Q: What surface does this 63-residue minibinder cover on its target, a pullulanase-type alpha-1,6-glucosidase C-terminal domain protein from Pentapetalae?

A: A mostly helical face, with neighbouring loops and strands, where hydrophobic side chains lie among charged ones. Every structure and binding effect described here is computed, with none measured.

Q: The target sequence is: MNGNKFRLDFSYSSNNWGVGLPPKGKNEHNWPLIKPRLQDPSFKPKSSHIVATLHNFLDLLRIRYSSPLFRLDTARAIQERVRFHNTGPSSIPGAIVMSIEDGHKGIPSVSQIDPIYSLIVVIFNARPSEFSYPSPALKDRKLELHPVQVMSADEIVKKSVYDSFSGGFTVPARTTTVFVESRNG

The starting binder is: DYDFFDDEDDEEFLMDVAELMAMMQYIDTTDEENEILIQMILDDAPDYFDDDDIIFALAMYFT

Predicted complex (target, then binder):
């Protein structure tokens, strides 16, 4: 293609999708549905929203690459490390509490693949309200907000709290929070 | 550190993902529309982006 100069507005003042569609491929059968929506000015997000979501997307990629525990590639590796906590008859709707616990020195049942983090807890709060989750299984841990989220432009995620004494988590409305435990403790 | 902005094509793709995320977050798009838009992003992703990278970020950002 003789360039894509008309697709991007680096001032972020326009909907880049409204300028042009990605190349055709397997998706051309879906174009009748989506193309009229992309041409509709009300379907166009504001530039400030696009910039905010870019920063959030980059933060999530940085989190993913901060640990091999986010890139487990075998069923066995996942089954050995991943647990879901907000489950069963007492589950609270609209939230996922997931832990990924790596192997510990001196405990050979699970190998150690992350030299930095021994435990990751991801709380996905899709609720329109704050999510508070008591977790006796996760009390007395050394979980802290992930360094990427500590430094994030997202001021809301920084309000997330873990209390080691109770094992309680508090996560703002519509927020995904990542807590990590460093091995050097 | 890493640098996601080494290439103009990388920046174009990252901005397409950001725009999709903004549409899903701030525009009243239906679940069917979101699925189509996500698939279009995955089909257009540069080879060095794993589909799992994009799925991870989207899953972490949305319900």
């Amino acid at each position: 293609m003789n360039g894509n100069k008309f697709r991007l507005d680096f001032s972020y003042s326009s909907n880049n999708w409204g300028v042009g569609l990605p190349p055709k491929g397997k998706n051309e059968h879906n174009w009748p549905l989506i193309k009229p929506r992309l041409q509709d000015p009300s379907f166009k997000p504001k530039s400030s929203h696009i910039v905010a979501t870019l920063h959030n997307f980059l933060d999530l990629l940085r989190i993913r690459y901060s640990s091999p525990l986010f890139r487990l590639d075998t069923a066995r590796a996942i089954q050995e490390r991943v647990r879901f906590h907000n489950t069963g008859p007492s589950s609270i709707p609209g939230a996922i509490v997931m832990s990924i616990e790596d192997g510990h020195k001196g405990i050979p049942s699970v190998s150690q693949i992350d030299p930095i983090y021994s435990l990751i807890v991801v709380i996905f709060n899709a609720r329109p309200s704050e999510f508070s989750y008591p977790s006796p299984a996760l009390k007395d841990r050394k979980l802290e907000l992930h360094p990427v989220q500590v430094m994030s432009a997202d001021e809301i995620v920084k309000k997330s709290v873990y209390d080691s004494f109770s094992g309680g988590f508090t996560v703002p409305a519509r927020t995904t929070t990542v807590f990590v435990e460093s091995r050097n403790g | 550190d890493y640098d996601f902005f080494d290439d103009e094509d990388d920046e174009e793709f990252l901005m397409d993902v950001a725009e999709l995320m903004a549409m899903m977050q701030y525009i009243d798009t239906t679940d069917e529309e979101n699925e189509i838009l996500i698939q279009m992003i995955l089909d257009d992703a540069p080879d060095y982006f794993d589909d799992d990278d994009i799925i991870f970020a989207l899953a972490m950002y949305f319900t």

How do they meet?

A: Binder helix 2 crosses the target's P45, I50, L54 and F57. Helix 3 lies against target L33, I34 and R37, and helix 4 reaches target L60, R64 and Y65. Each design is compared with the reference, the best so far, which begins as this starting binder.

Q: Could I27→Q/Q39→E give the binder a tighter hold on the target?

A: Yes, a far tighter predicted hold, and this design becomes the reference. Loop residue 27 keeps its contacts with target F43 and P45 and adds a backbone hydrogen bond to target R37. In helix 3, Q39 only grazes target N27, whereas E39 hydrogen-bonds to it and forms a salt bridge with target K26. Added polar pairing plausibly helps, but neither swap can take the credit alone.

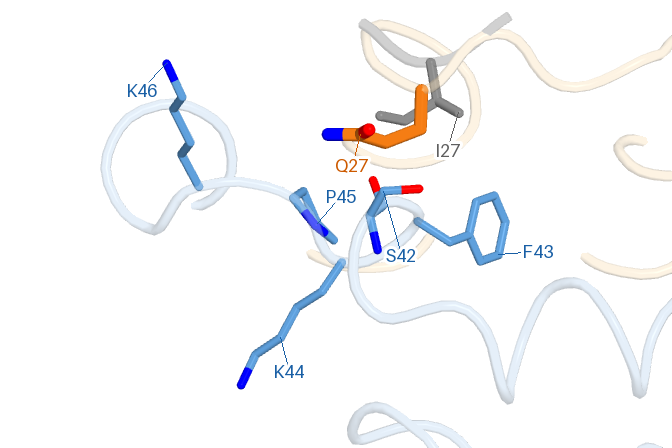
I27→Q beside target F43, K44 and P45, with the old side chain gray, the new one orange and target residues blue. Only one of the repeated predictions is pictured each time, with dashes for its possible hydrogen bonds; some don't hold up in repeat predictions, and the text doesn't count them.

Q: Does binding survive T63→V intact?

A: Yes, and it is predicted to improve, so V63 joins the reference. At the binder's tail, threonine touches target F124 and hydrogen-bonds to T176. Valine gives up that bond but nestles against target F124, N125, A126, R174 and T175. A methyl in place of the hydroxyl apparently fits this niche better.

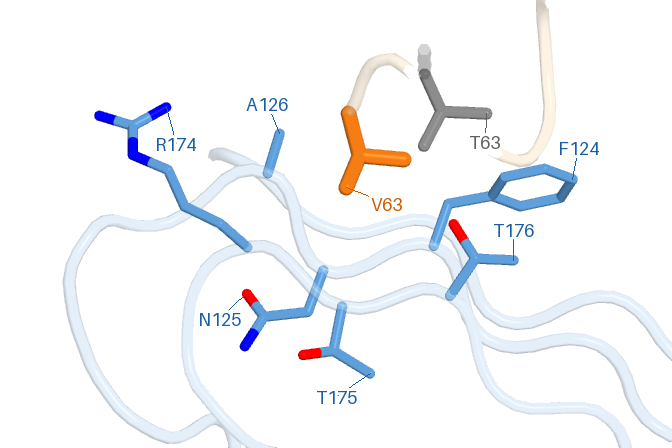
T63→V among target F124, N125, A126, R174, T175 and T176.

Q: Would the F4→W/A59→V variant bind less well than the reference?

A: No, about as well in the prediction, so the reference stands. In helix 1, F4 touches target L58 and L61, while tryptophan keeps only L61. Position 59, in helix 4, just brushes target F124 either way. The added bulk finds no new partner.

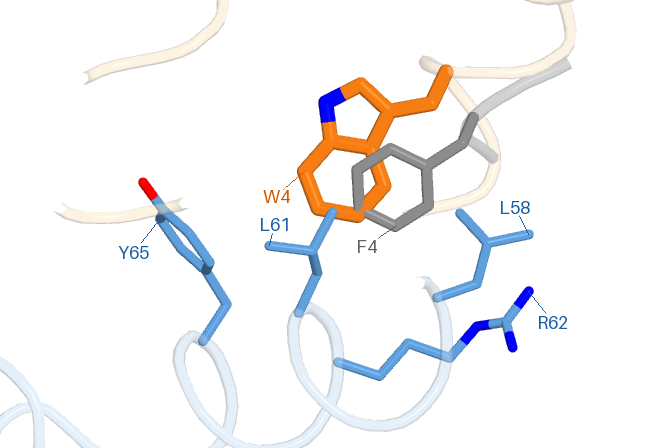
F4→W near target L58, L61, R62 and Y65.

Q: Could L14→Y/Q27→D tighten the hold?

A: No, the modelled hold stays similar, and neither swap is kept. Tyrosine in helix 2 covers target F57 and L58 just as leucine does. Aspartate at 27 retains the backbone bond to target R37 and contact with F43, but loses P45 and a hydrogen bond to F43's backbone, at no evident net cost.

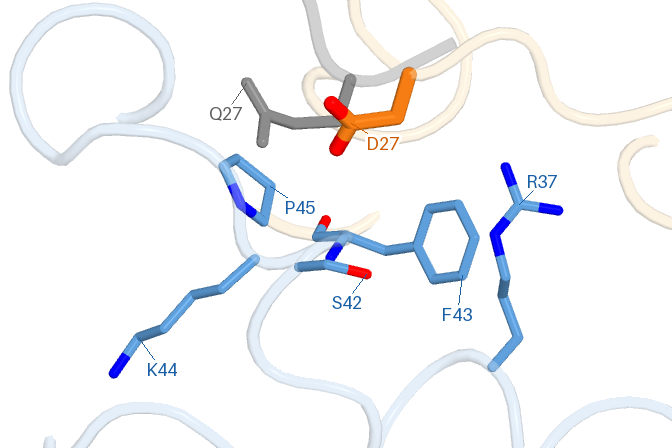
Q27→D beside target R37, F43 and P45.

Q: Does binding come through L20→V/A57→V intact?

A: Yes, it is predicted to be intact, though no better, so the reference stays. Position 20 in helix 2 goes from no steady contact to skimming target W17. In helix 4, A57 touches target F57, and valine also reaches target L60 and L61. There seems to be room for a little more side chain.

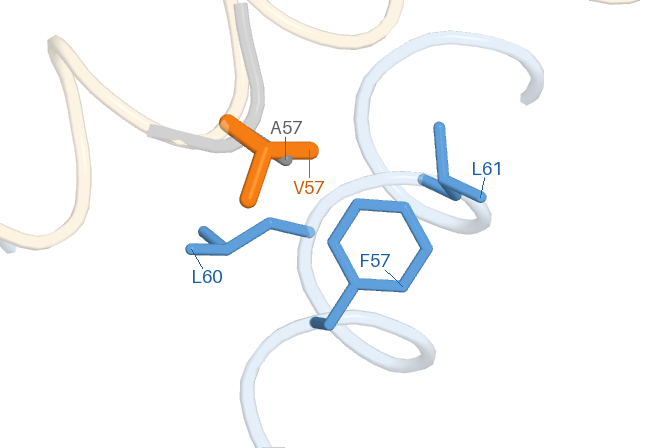
A57→V facing target F57, L60 and L61.

Q: Would F4→Y/E19→Q bind less well than the reference?

A: No, predicted binding is about equal, and both swaps are set aside. Y4 loses phenylalanine's contacts with target L58 and L61. In helix 2, Q19 keeps target W17 and I50 and trades P45 for L8. This suggests that neither the contacts at 4 nor the charge at 19 is essential.

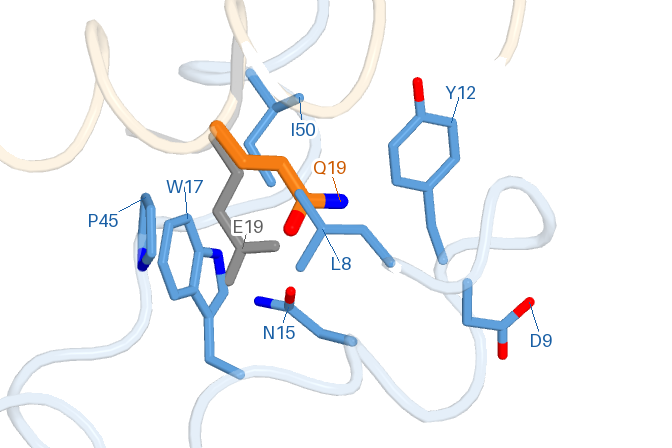
E19→Q near target L8, W17, P45 and I50.

Q: Could M23→Y give a firmer grip?

A: No, the computed grip is similar, so methionine stays. From helix 2 it touches target W17, L38, F43 and P45. Tyrosine keeps W17, leaves the other three, and lies against target R37, hydrogen-bonding to it. The polar gain may simply offset the hydrophobic loss.

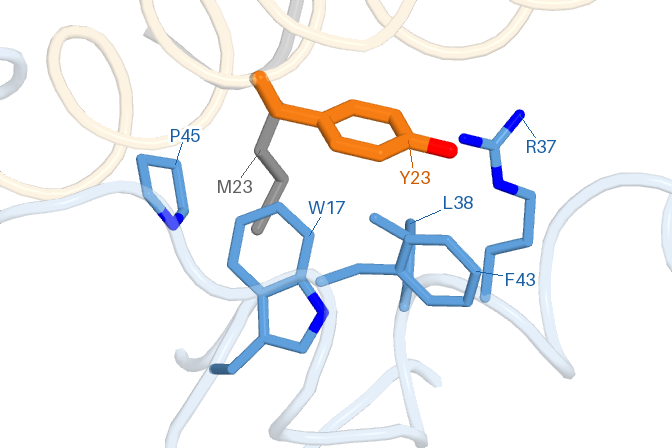
M23→Y among target W17, R37, L38, F43 and P45.

Q: Does binding survive T29→L/V63→L?

A: No, it is predicted to weaken sharply, and the reference is unchanged. Loop residue 29 adds target R37 to its contact with F43. L63 keeps target F124 but loses N125, A126, R174 and T175, and binder Q27 loses its bond to target R37. Leucine may be the wrong shape for valine's niche, although the swap at 29 could share the blame.

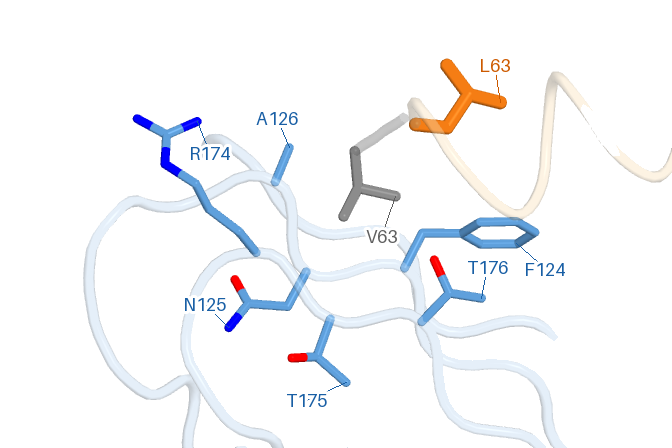
V63→L beside target F124, N125, A126, R174 and T175.

Q: Would A57→V by itself bind less well than the reference?

A: No, about as well by prediction, and alanine is retained. Valine again extends the contact from target F57 to L60 and L61, while elsewhere binder D43 loses a salt bridge to target K26. Touching more residues does not necessarily make a better design.

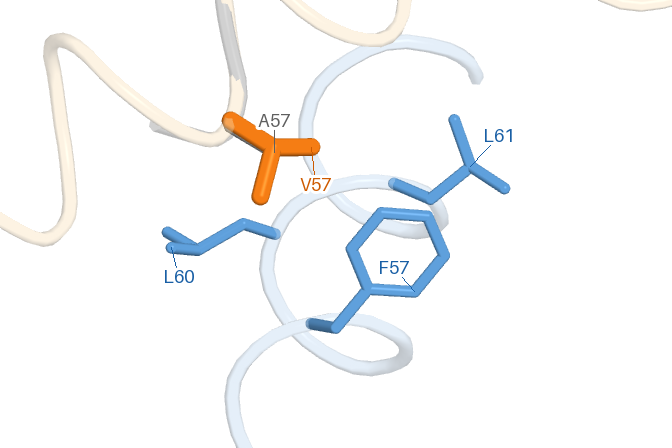
A57→V alone, against target F57, L60 and L61.

Q: Could L14→R/F56→L strengthen the hold?

A: No, the expected hold is much the same, so neither is adopted. Arginine still lies against target F57 and L58, presumably using the hydrocarbon part of its side chain. In helix 4, the smaller L56 keeps target R64 but no longer reaches target F70.

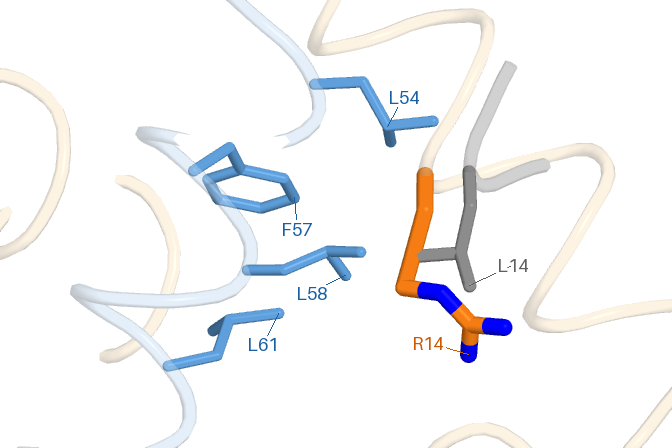
L14→R near target L54, F57, L58 and L61.

Q: Is binding intact after F4→K/A18→E?

A: No, predicted binding is far weaker, and both swaps are dropped. K4 leaves target L58 and L61. In helix 2, A18 sits against target I50 and L54; glutamate keeps both and hydrogen-bonds to target Y12, but the binder shifts and its L14 loses target F57. Since Y4 sheds the same contacts without evident harm, a larger, charged residue at 18 is the likelier cause, though the swaps are not separated.

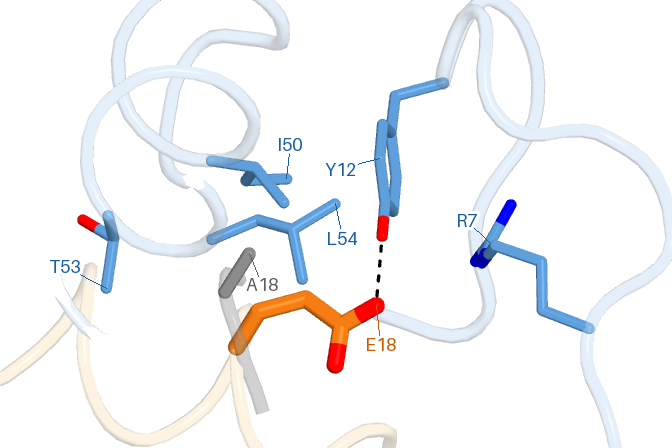
A18→E among target Y12, I50, T53 and L54.

Q: Would the A57→F variant bind less well than the reference?

A: Yes, far less well in the prediction, so it is discarded. Alanine rests against target F57, but with phenylalanine no reliable bound arrangement emerges, leaving no new contacts to read. A space that accepts valine is probably too small for an aromatic ring.

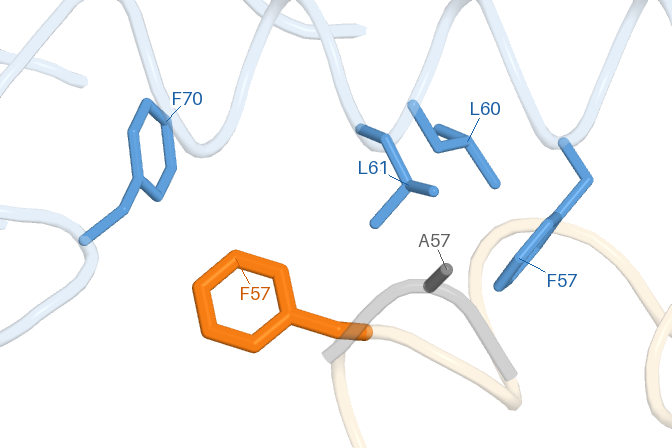
A57→F with target F57, L60, L61 and F70.

Q: Could D16→E give the binder a tighter hold?

A: Yes, a tighter modelled hold, making this the new reference. In helix 2, D16 only grazes target R7 and L8, whereas glutamate lies against target W17. Its extra methylene may supply the reach, and glutamate generally suits helices better. The gain comes even though binder F4 and F5 lose contacts with target leucines.

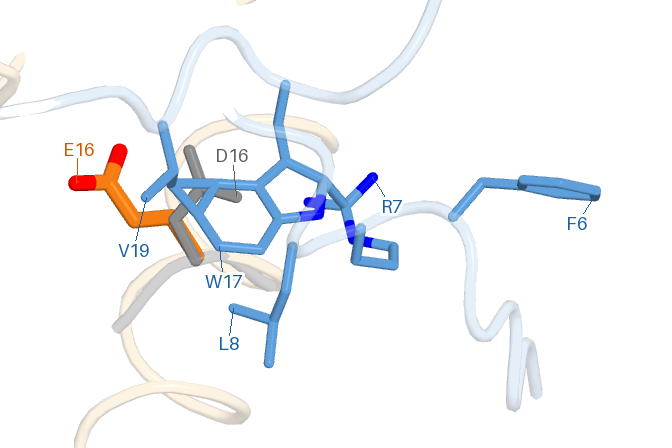
D16→E near target R7, L8 and W17.

Q: Does binding survive F49→L intact?

A: Yes, intact but unimproved in the prediction, so F49 remains. Either side chain reaches target L61 from this loop, suggesting that a ring is unnecessary. A salt bridge also appears between binder D3 and target R62, without net benefit.

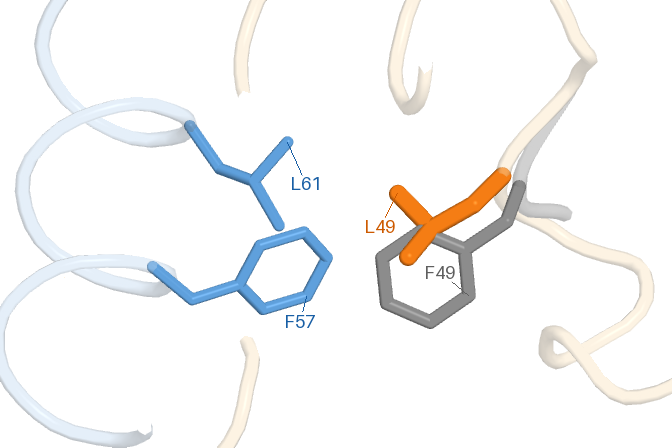
F49→L beside target F57 and L61.

Q: Would M23→F/Q27→D bind less well than the reference?

A: Yes, it is expected to bind less well, and is not carried forward. F23 keeps target L38 and gains R37, but loses F43 and P45. D27 still touches target F43 but loses the backbone bond to R37, and binder T29 leaves F43 too. Y23 and D27 are each tolerated in earlier designs, so the cost may come from loosening both positions together, or from phenylalanine lacking tyrosine's hydrogen bond.

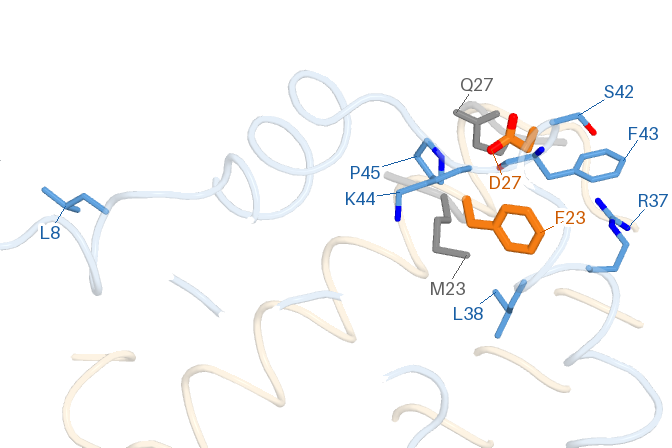
M23→F/Q27→D near target R37, L38, F43 and P45.

Q: Could E39→Q/A57→H tighten the hold?

A: No, the predicted hold is far looser, and the reference stands. By now E39 only skims target N27, while A57 touches target F57. The variant has no dependable bound structure. The starting binder docks with Q39, and phenylalanine at 57 is disruptive alone, so histidine's ring is the stronger suspect.

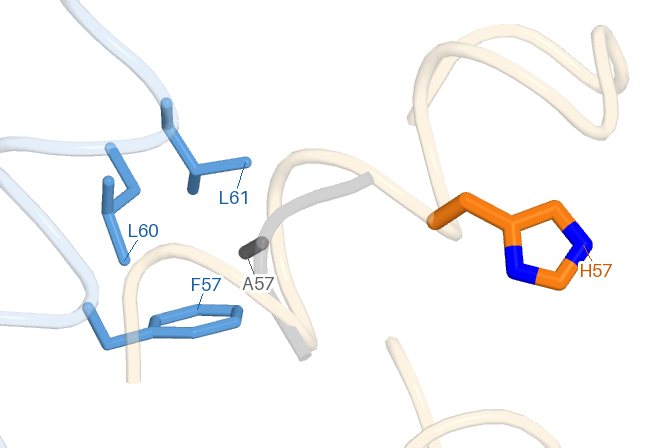
A57→H laid onto the earlier design's pose, beside target F57, L60 and L61.

Q: Does binding survive D52→P intact?

A: No, computed binding weakens greatly, so aspartate stays. Both residues merely brush target R64, and the contacts explain little. Proline may disturb helix 4 by constraining its backbone and removing a charge; at the far end, binder V63 loses target T175.

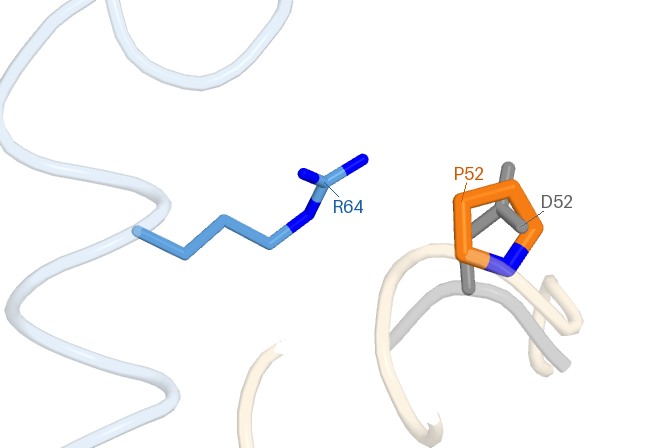
D52→P near target R64.

Q: Which design comes out best overall?

A: The one carrying D16→E/I27→Q/Q39→E/T63→V. It is predicted to bind far better than the start, with a confidently modelled interface.

Its sequence is: DYDFFDDEDDEEFLMEVAELMAMMQYQDTTDEENEILIEMILDDAPDYFDDDDIIFALAMYFV

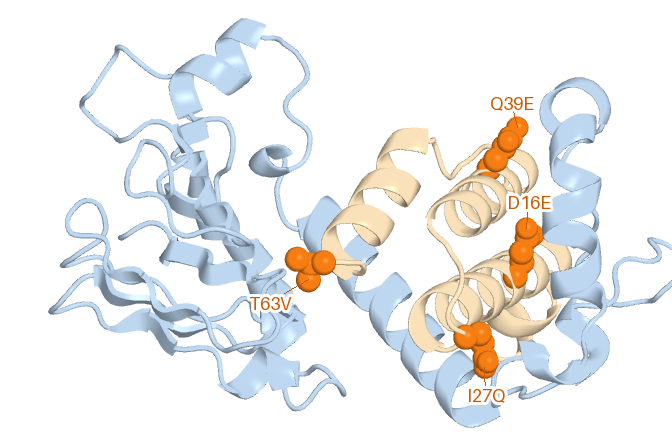
The final complex, with the target pale blue, the binder pale orange and the side chains that differ from the start as orange spheres.

Q: What does this target want from a binder?

A: The predictions favor valine at binder position 63, against target F124 through A126, R174 and T175, and glutamate at 16, reaching target W17. They favor Q27 and E39 as a pair, though the salt bridge from 39 does not persist. Binder M23, Q27 and T29 together cover target F43. Small residues suit the close approaches: alanine at 18, against target I50 and L54, and alanine or valine at 57, against target F57.

Binder M21 and M60 supply further hydrophobic contact, while E33 and D53 form salt bridges with target R37 and R64, although no swap probes these four. Positions 14, 19, 49 and 56 appear more forgiving.

The predictions argue against rings at 57 and proline at 52. Less certainly, because the swaps come in pairs, they disfavor glutamate at 18, leucine at 63, and F23 combined with D27.